# Editing a minibinder against the glutamate mutase sigma subunit

The target is the sigma subunit of a bacterial glutamate mutase.

Target sequence: MSSKGTLVLGVIGADIHNIGITILASALRASGFNVVSLGILVSQEEFVKAAIETAADAILVSSLCGHGELDCPGLREKCTEAGIGNILLYVGGNVVVGKQDWEPVAGKFAAMGYDRAYPPGATPQRVIEDLTADLSARVEARA

Starting binder, 63 residues: SPIEEEFIKFASTLSFSDFFEFDSLVRAGDLDGVKRLLERLGLDYSSKKVEEFFDYYKENFVN

Every structure and binding outcome here is a computational prediction, and none comes from an assay.

## Helices 2 and 4

What happens when the binder's helix 2 takes two edits, phenylalanine 19 to tyrosine and arginine 27 to proline? Predicted binding is weaker than for the starting design, our initial reference. Binder Phe19 rests against target Ile19 and Ile23, and binder Arg27 grazes target Ile19, but the edited binder has no reliable placement. A hydroxyl on a greasy surface or a proline in a helix could each be responsible.

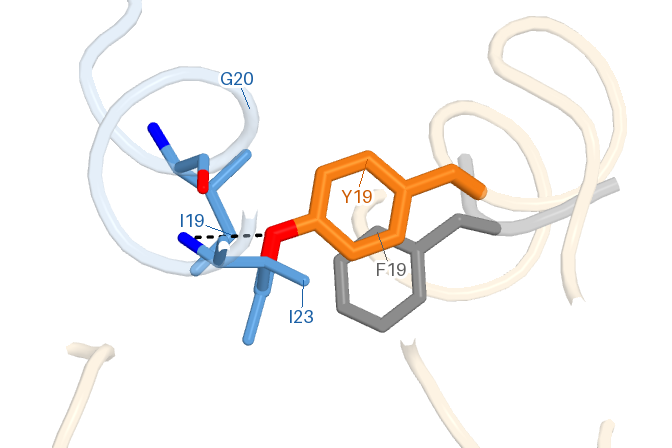
Phenylalanine 19 to tyrosine, with the old side chain in gray, the new one in orange, and target Ile19, Gly20 and Ile23 in blue. In every panel, a dashed line is a polar contact in that particular model; some don't hold up in repeat predictions, and the text doesn't count them.

What about changing phenylalanine 16, serine 17 and arginine 27 all to glutamate? This design underperforms in silico. In the reference, binder Phe16 lies against target Ala122, Thr123, Pro124 and Val127, and the backbones of binder Phe16 and Ser17 hydrogen-bond to target Pro120. With the glutamates, the model cannot settle on a complex. Negative charge probably suits this largely nonpolar site poorly.

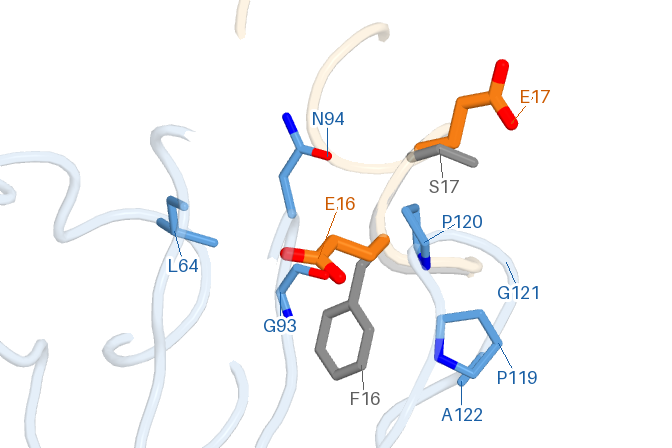
Phenylalanine 16 and serine 17 to glutamate, overlaid on the reference pose near target Pro120, Gly121 and Ala122.

Does tyrosine 57 to leucine, in helix 4, make a difference? Predicted binding is about the same, so the reference stays. The leucine sits against target Ile19, which the tyrosine only brushes. Binder Phe20 gains contact with target Asn94, and binder Phe61 with target Ile19. However, binder Ile8 loses target Ala27, and binder Ser12 loses its hydrogen bond to target Gln125. The gains and losses may cancel.

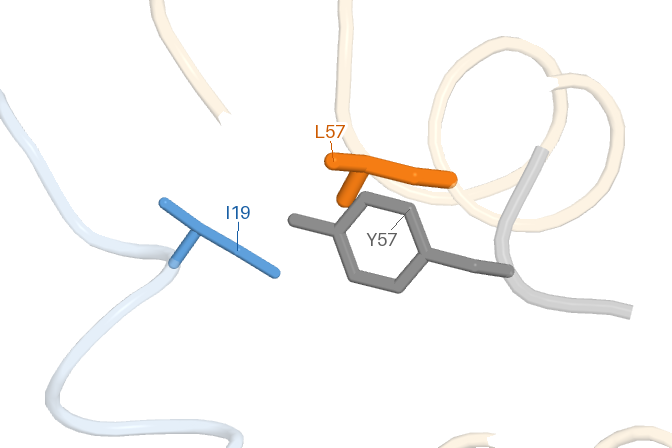
Tyrosine 57 to leucine beside target Ile19.

## Helix 1 and the following loop

How does the binder fare with serine 12 to leucine and serine 15 to tyrosine? It is less likely to bind, by the model. Binder Ser12, in helix 1, makes a backbone hydrogen bond with target Gln125, and binder Ser15, in the loop, nestles against target Gly121. The variant has no dependable pose, perhaps because such a close approach leaves little room for large side chains.

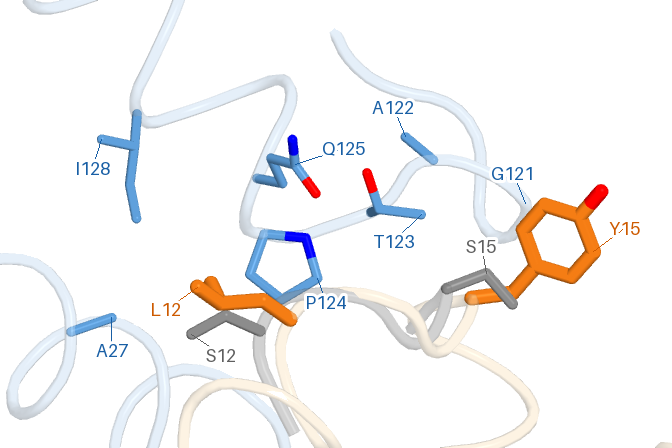
Serine 12 to leucine and serine 15 to tyrosine near target Gly121, Pro124 and Gln125.

And phenylalanine 7 to arginine, paired with serine 15 to asparagine? The pair is computed to be unfavorable. In the reference, binder Phe7 in helix 1 only skims target Ile23, and after the edits the binder's position is uncertain. Losing the ring might disturb the binder's own packing, or the asparagine might crowd target Gly121.

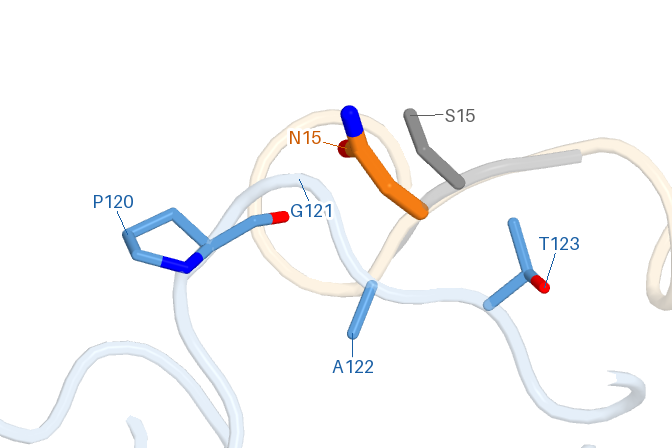
Serine 15 to asparagine beside target Pro120, Gly121, Ala122 and Thr123.

## The start of helix 2

What does phenylalanine 16 to glutamate do alone? Predicted binding is much weaker. The ring's contacts with target Ala122, Thr123, Pro124 and Val127 give way to a complex the model cannot place. This isolates position 16, where burying a charge instead of a hydrophobic ring is probably costly. The contacts do not explain why the earlier triple glutamate design suffers less.

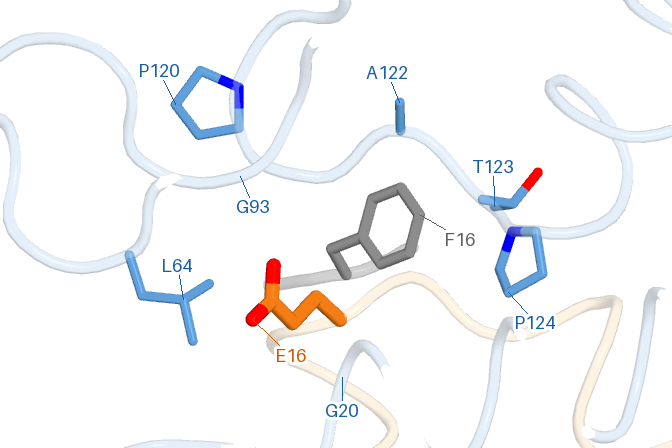
Phenylalanine 16 to glutamate among target Gly20, Pro120, Ala122 and Pro124.

What follows from leucine 14 to isoleucine, phenylalanine 16 to asparagine and aspartate 23 to alanine? The design underperforms by a wide margin in silico. In the reference, binder Leu14 grazes target Ala122 through Pro124, and binder Asp23 leans on target Ile19. No convincing complex emerges after the edits. A small polar residue at position 16 is the natural suspect, though the other edits may contribute.

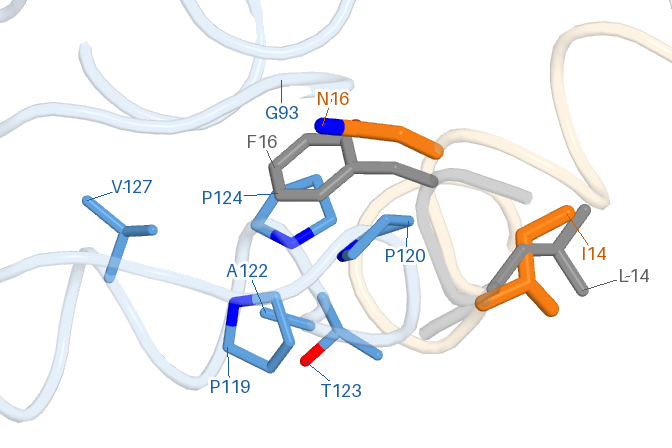
Phenylalanine 16 to asparagine and leucine 14 to isoleucine near target Ala122, Thr123, Pro124 and Val127.

How about phenylalanine 16 to methionine with serine 17 to phenylalanine? By the model, binding is less likely. The reference backbone hydrogen-bonds to target Pro120 and Ala122 here, whereas the variant has no trustworthy placement. Methionine is hydrophobic but flexible and may not replace a flat ring, although the added bulk at position 17 could also be at fault.

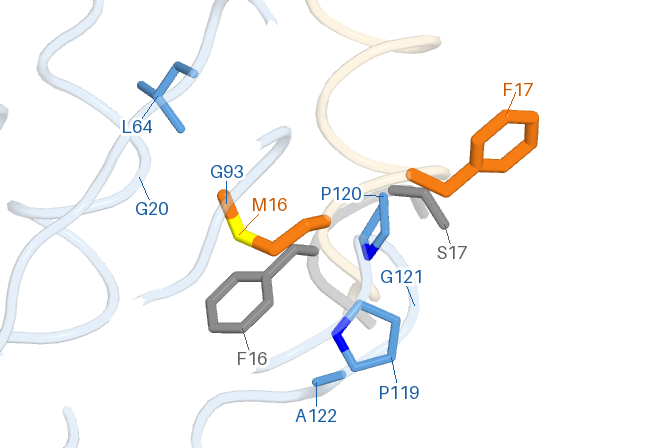
Phenylalanine 16 to methionine and serine 17 to phenylalanine near target Pro119, Pro120 and Ala122.

What if phenylalanine 16 to glutamate comes with phenylalanine 20 to methionine? The combination is computed to be strongly unfavorable. Binder Phe20, a helical turn further on, only brushes target Ile19 in the reference, and the edited complex is again unresolved. The result resembles that of the glutamate alone, with no sign that methionine compensates.

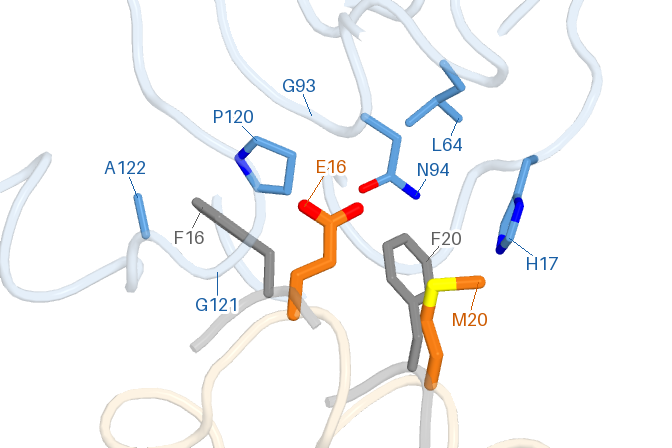
Phenylalanine 16 to glutamate and phenylalanine 20 to methionine near target Leu64, Asn94 and Pro120.

## The contact faces of helices 1 and 2

What is the effect of isoleucine 8 to arginine, in helix 1? Predicted binding weakens. Binder Ile8 fits against Ser26 and Ala27 on a target helix, and with arginine the model finds no firm arrangement. A compact nonpolar side chain seems to suit those small residues better than a long, charged one.

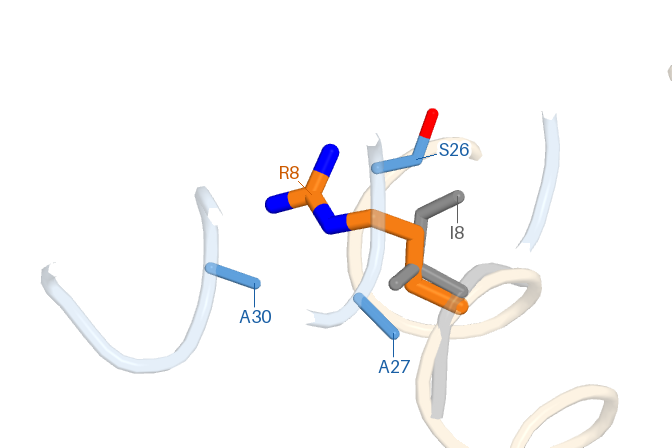
Isoleucine 8 to arginine, overlaid on the reference pose beside target Ser26, Ala27 and Ala30.

What is the effect of serine 17 to arginine, in helix 2? This design outperforms in silico and becomes the reference. Like the serine, binder Arg17 touches target Pro120 and hydrogen-bonds to it through the backbone, so these contacts do not explain the gain. Arginine's greater tendency to form helices is one possibility.

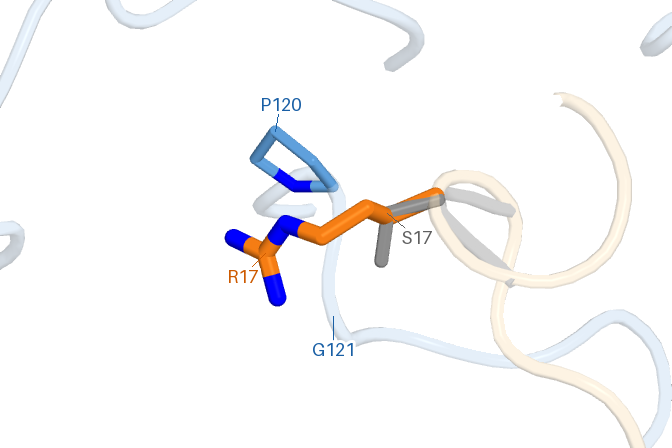
Serine 17 to arginine beside target Pro120 and Gly121.

With Arg17 carried forward, how do isoleucine 8 to leucine, serine 12 to alanine and phenylalanine 20 to aspartate fare? Together they are computed to be unfavorable. Binder Leu8 keeps target Ser26 but loses Ala27, and binder Ala12 lacks the backbone hydrogen bond to target Gln125. Binder Phe20, which in this reference rests on target Ile19 and Leu64, becomes an aspartate with no lasting contact. Binder Tyr57 gains target Ile19, apparently too little to offset losses whose separate costs are unknown.

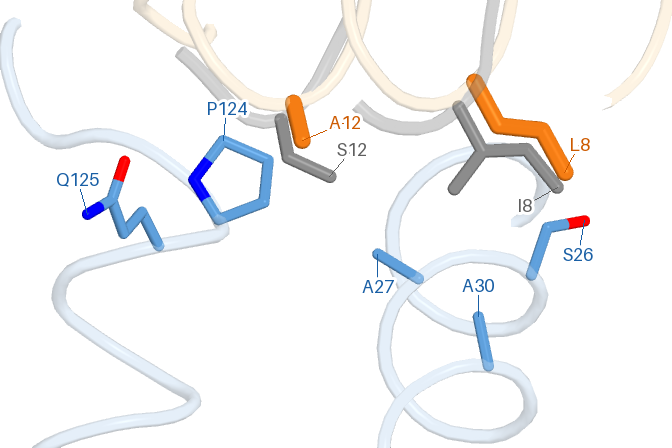
Serine 12 to alanine and isoleucine 8 to leucine near target Ser26, Ala27 and Gln125.

What comes of serine 12 to asparagine, phenylalanine 16 to tyrosine and phenylalanine 20 to isoleucine? The design is far less likely to bind, by the model. The old residues engage target Gln125, the stretch around Ala122, and Ile19 and Leu64, respectively, while the new ones yield no reliable complex. Even an added hydroxyl may be unwelcome at position 16, but this design does not isolate it.

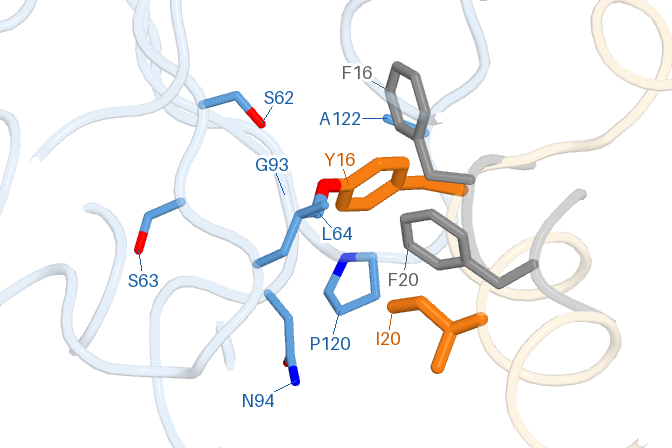
Phenylalanine 16 to tyrosine and phenylalanine 20 to isoleucine near target Leu64, Asn94, Pro120 and Ala122.

How does phenylalanine 19 to isoleucine compare? Predicted binding is much stronger, and this becomes the reference. The binder's new Ile19 contacts target Ile23 and Pro124, where the phenylalanine met target Ile19 and Ile23. Binder Phe7 also settles onto target Ile23, and binder Phe16 reaches target Gly20. The smaller, branched side chain plausibly lets its neighbors seat more closely while keeping the patch hydrophobic.

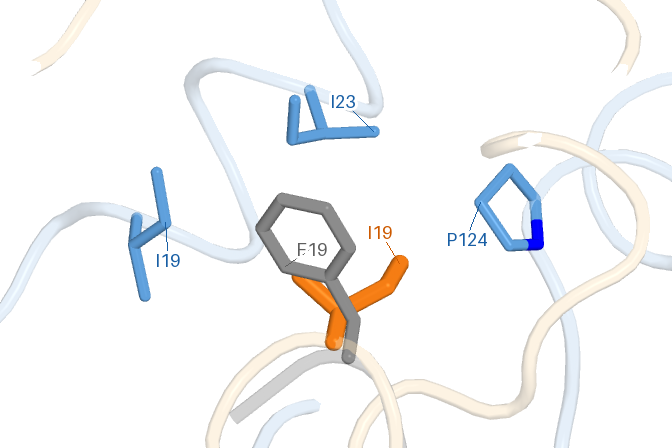
Phenylalanine 19 to isoleucine beside target Ile19, Ile23 and Pro124.

## From the rim to the center

Do threonine 13 to serine and leucine 14 to isoleucine, where helix 1 meets the loop, change anything? The pair is computed to be favorable, and both edits join the reference. Before and after, binder position 13 grazes target Thr123 and Gln125, and position 14 skims target Ala122 through Pro124. These contacts neither explain the gain nor single out one edit.

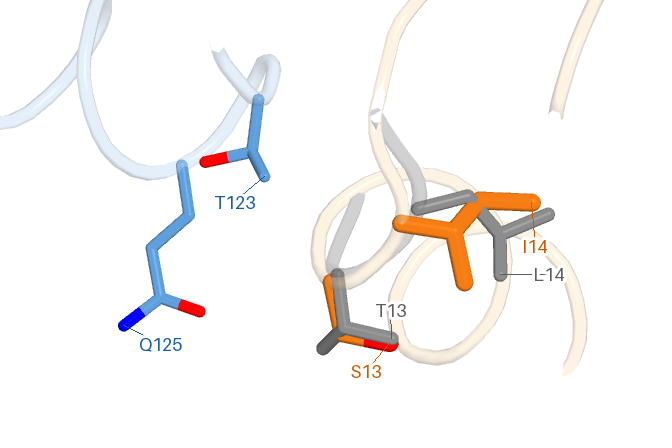
Leucine 14 to isoleucine and threonine 13 to serine near target Thr123 and Gln125.

What about glutamate 4 to arginine, phenylalanine 20 to aspartate and aspartate 44 to asparagine? This design outperforms the reference in silico and replaces it. Binder Arg4, in helix 1, brushes target Ser26 where glutamate made no lasting contact, and loop position 44 has no steady partner either way. Binder Phe20's packing on target Ile19, Gly20 and Leu64 shrinks to a light touch of Asp20 on the first two, and binder Tyr57 loses target Ile23. Thinner packing does not account for a gain, and Asp20 also appears in an earlier design that underperforms, so no single edit earns the credit.

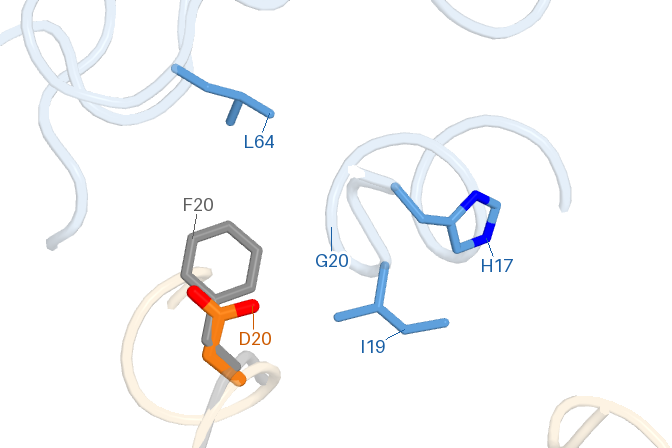
Phenylalanine 20 to aspartate near target His17, Ile19, Gly20 and Leu64.

How does helix 1 respond to isoleucine 8 to asparagine? Predicted binding is weaker. Binder Asn8 hydrogen-bonds to target Ser26 and touches Ala30, replacing the isoleucine's packing on Ser26 and Ala27. Binder Tyr57 regains target Ile23, and binder Phe61 picks up target Ser26. Taken with the arginine result, this suggests that a nonpolar fit matters more here than a new hydrogen bond, which must compete with water.

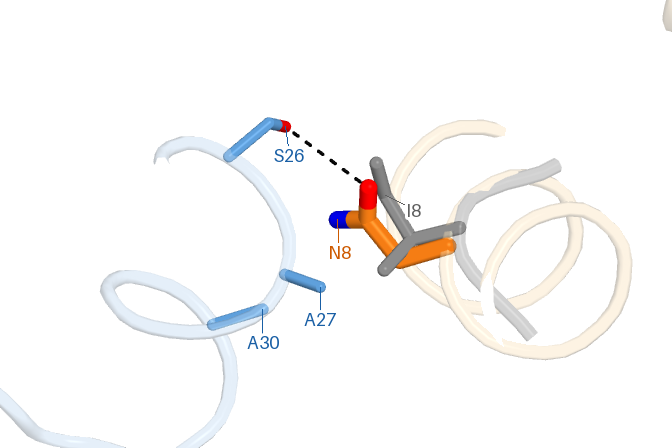
Isoleucine 8 to asparagine beside target Ser26, Ala27 and Ala30.

And phenylalanine 16 to isoleucine? The edit is computed to be highly unfavorable. Binder Phe16 now lies among target Gly20, Leu24, Ala122, Thr123, Pro124 and Val127, and the isoleucine variant cannot be placed with confidence. Hydrophobicity alone appears insufficient, and the pocket probably needs the ring's reach and shape.

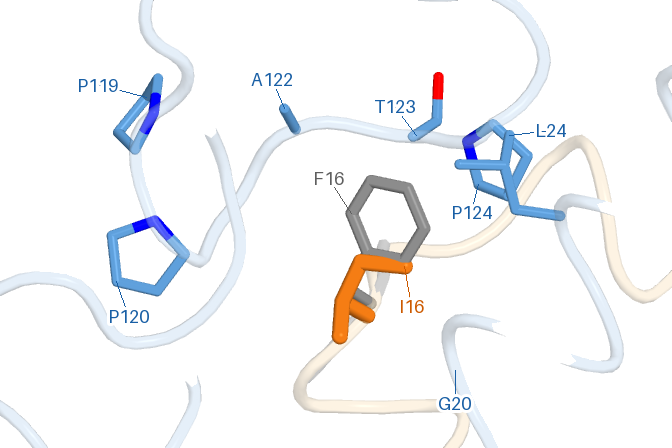
Phenylalanine 16 to isoleucine among target Gly20, Leu24, Ala122 and Pro124.

## The whole interface

The best design carries glutamate 4 to arginine, threonine 13 to serine, leucine 14 to isoleucine, serine 17 to arginine, phenylalanine 19 to isoleucine, phenylalanine 20 to aspartate and aspartate 44 to asparagine. Its predicted binding is much stronger than the starting design's, and its interface is modelled with confidence.

Final binder: SPIREEFIKFASSISFRDIDEFDSLVRAGDLDGVKRLLERLGLNYSSKKVEEFFDYYKENFVN

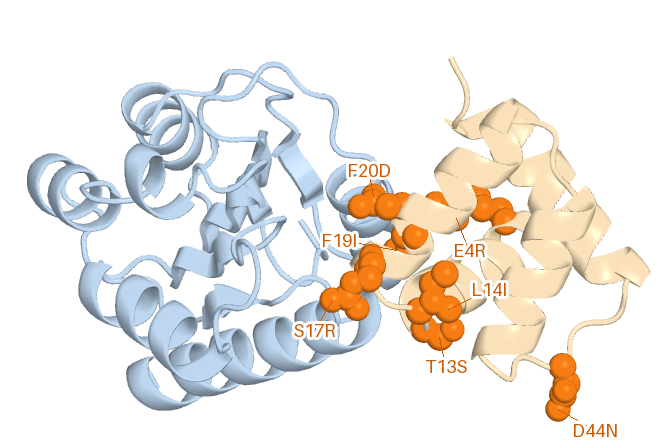
The final complex, with the target in pale blue, the binder in pale orange and the side chains that differ from the start as orange spheres.

The predictions favor a binder anchored by phenylalanine at position 16, with the backbone at positions 16 and 17 hydrogen-bonded to the target loop around Pro120. They prefer arginine to serine at 17, isoleucine to phenylalanine at 19, and isoleucine to arginine or asparagine at 8. Binder Phe7, Tyr57 and Phe61 provide aromatic cover for target Ile19, Thr22 and Ile23, with binder Asp23 also against target Ile19. Small serines at binder positions 12 and 15 sit close to target Gln125 and Gly121, while a ring at position 20 appears dispensable.

Above all, the predictions argue against replacing binder Phe16, since every design that does so underperforms. On the less direct evidence of combined edits, they also discourage larger side chains at positions 12 and 15, tyrosine at 19 and proline within helix 2.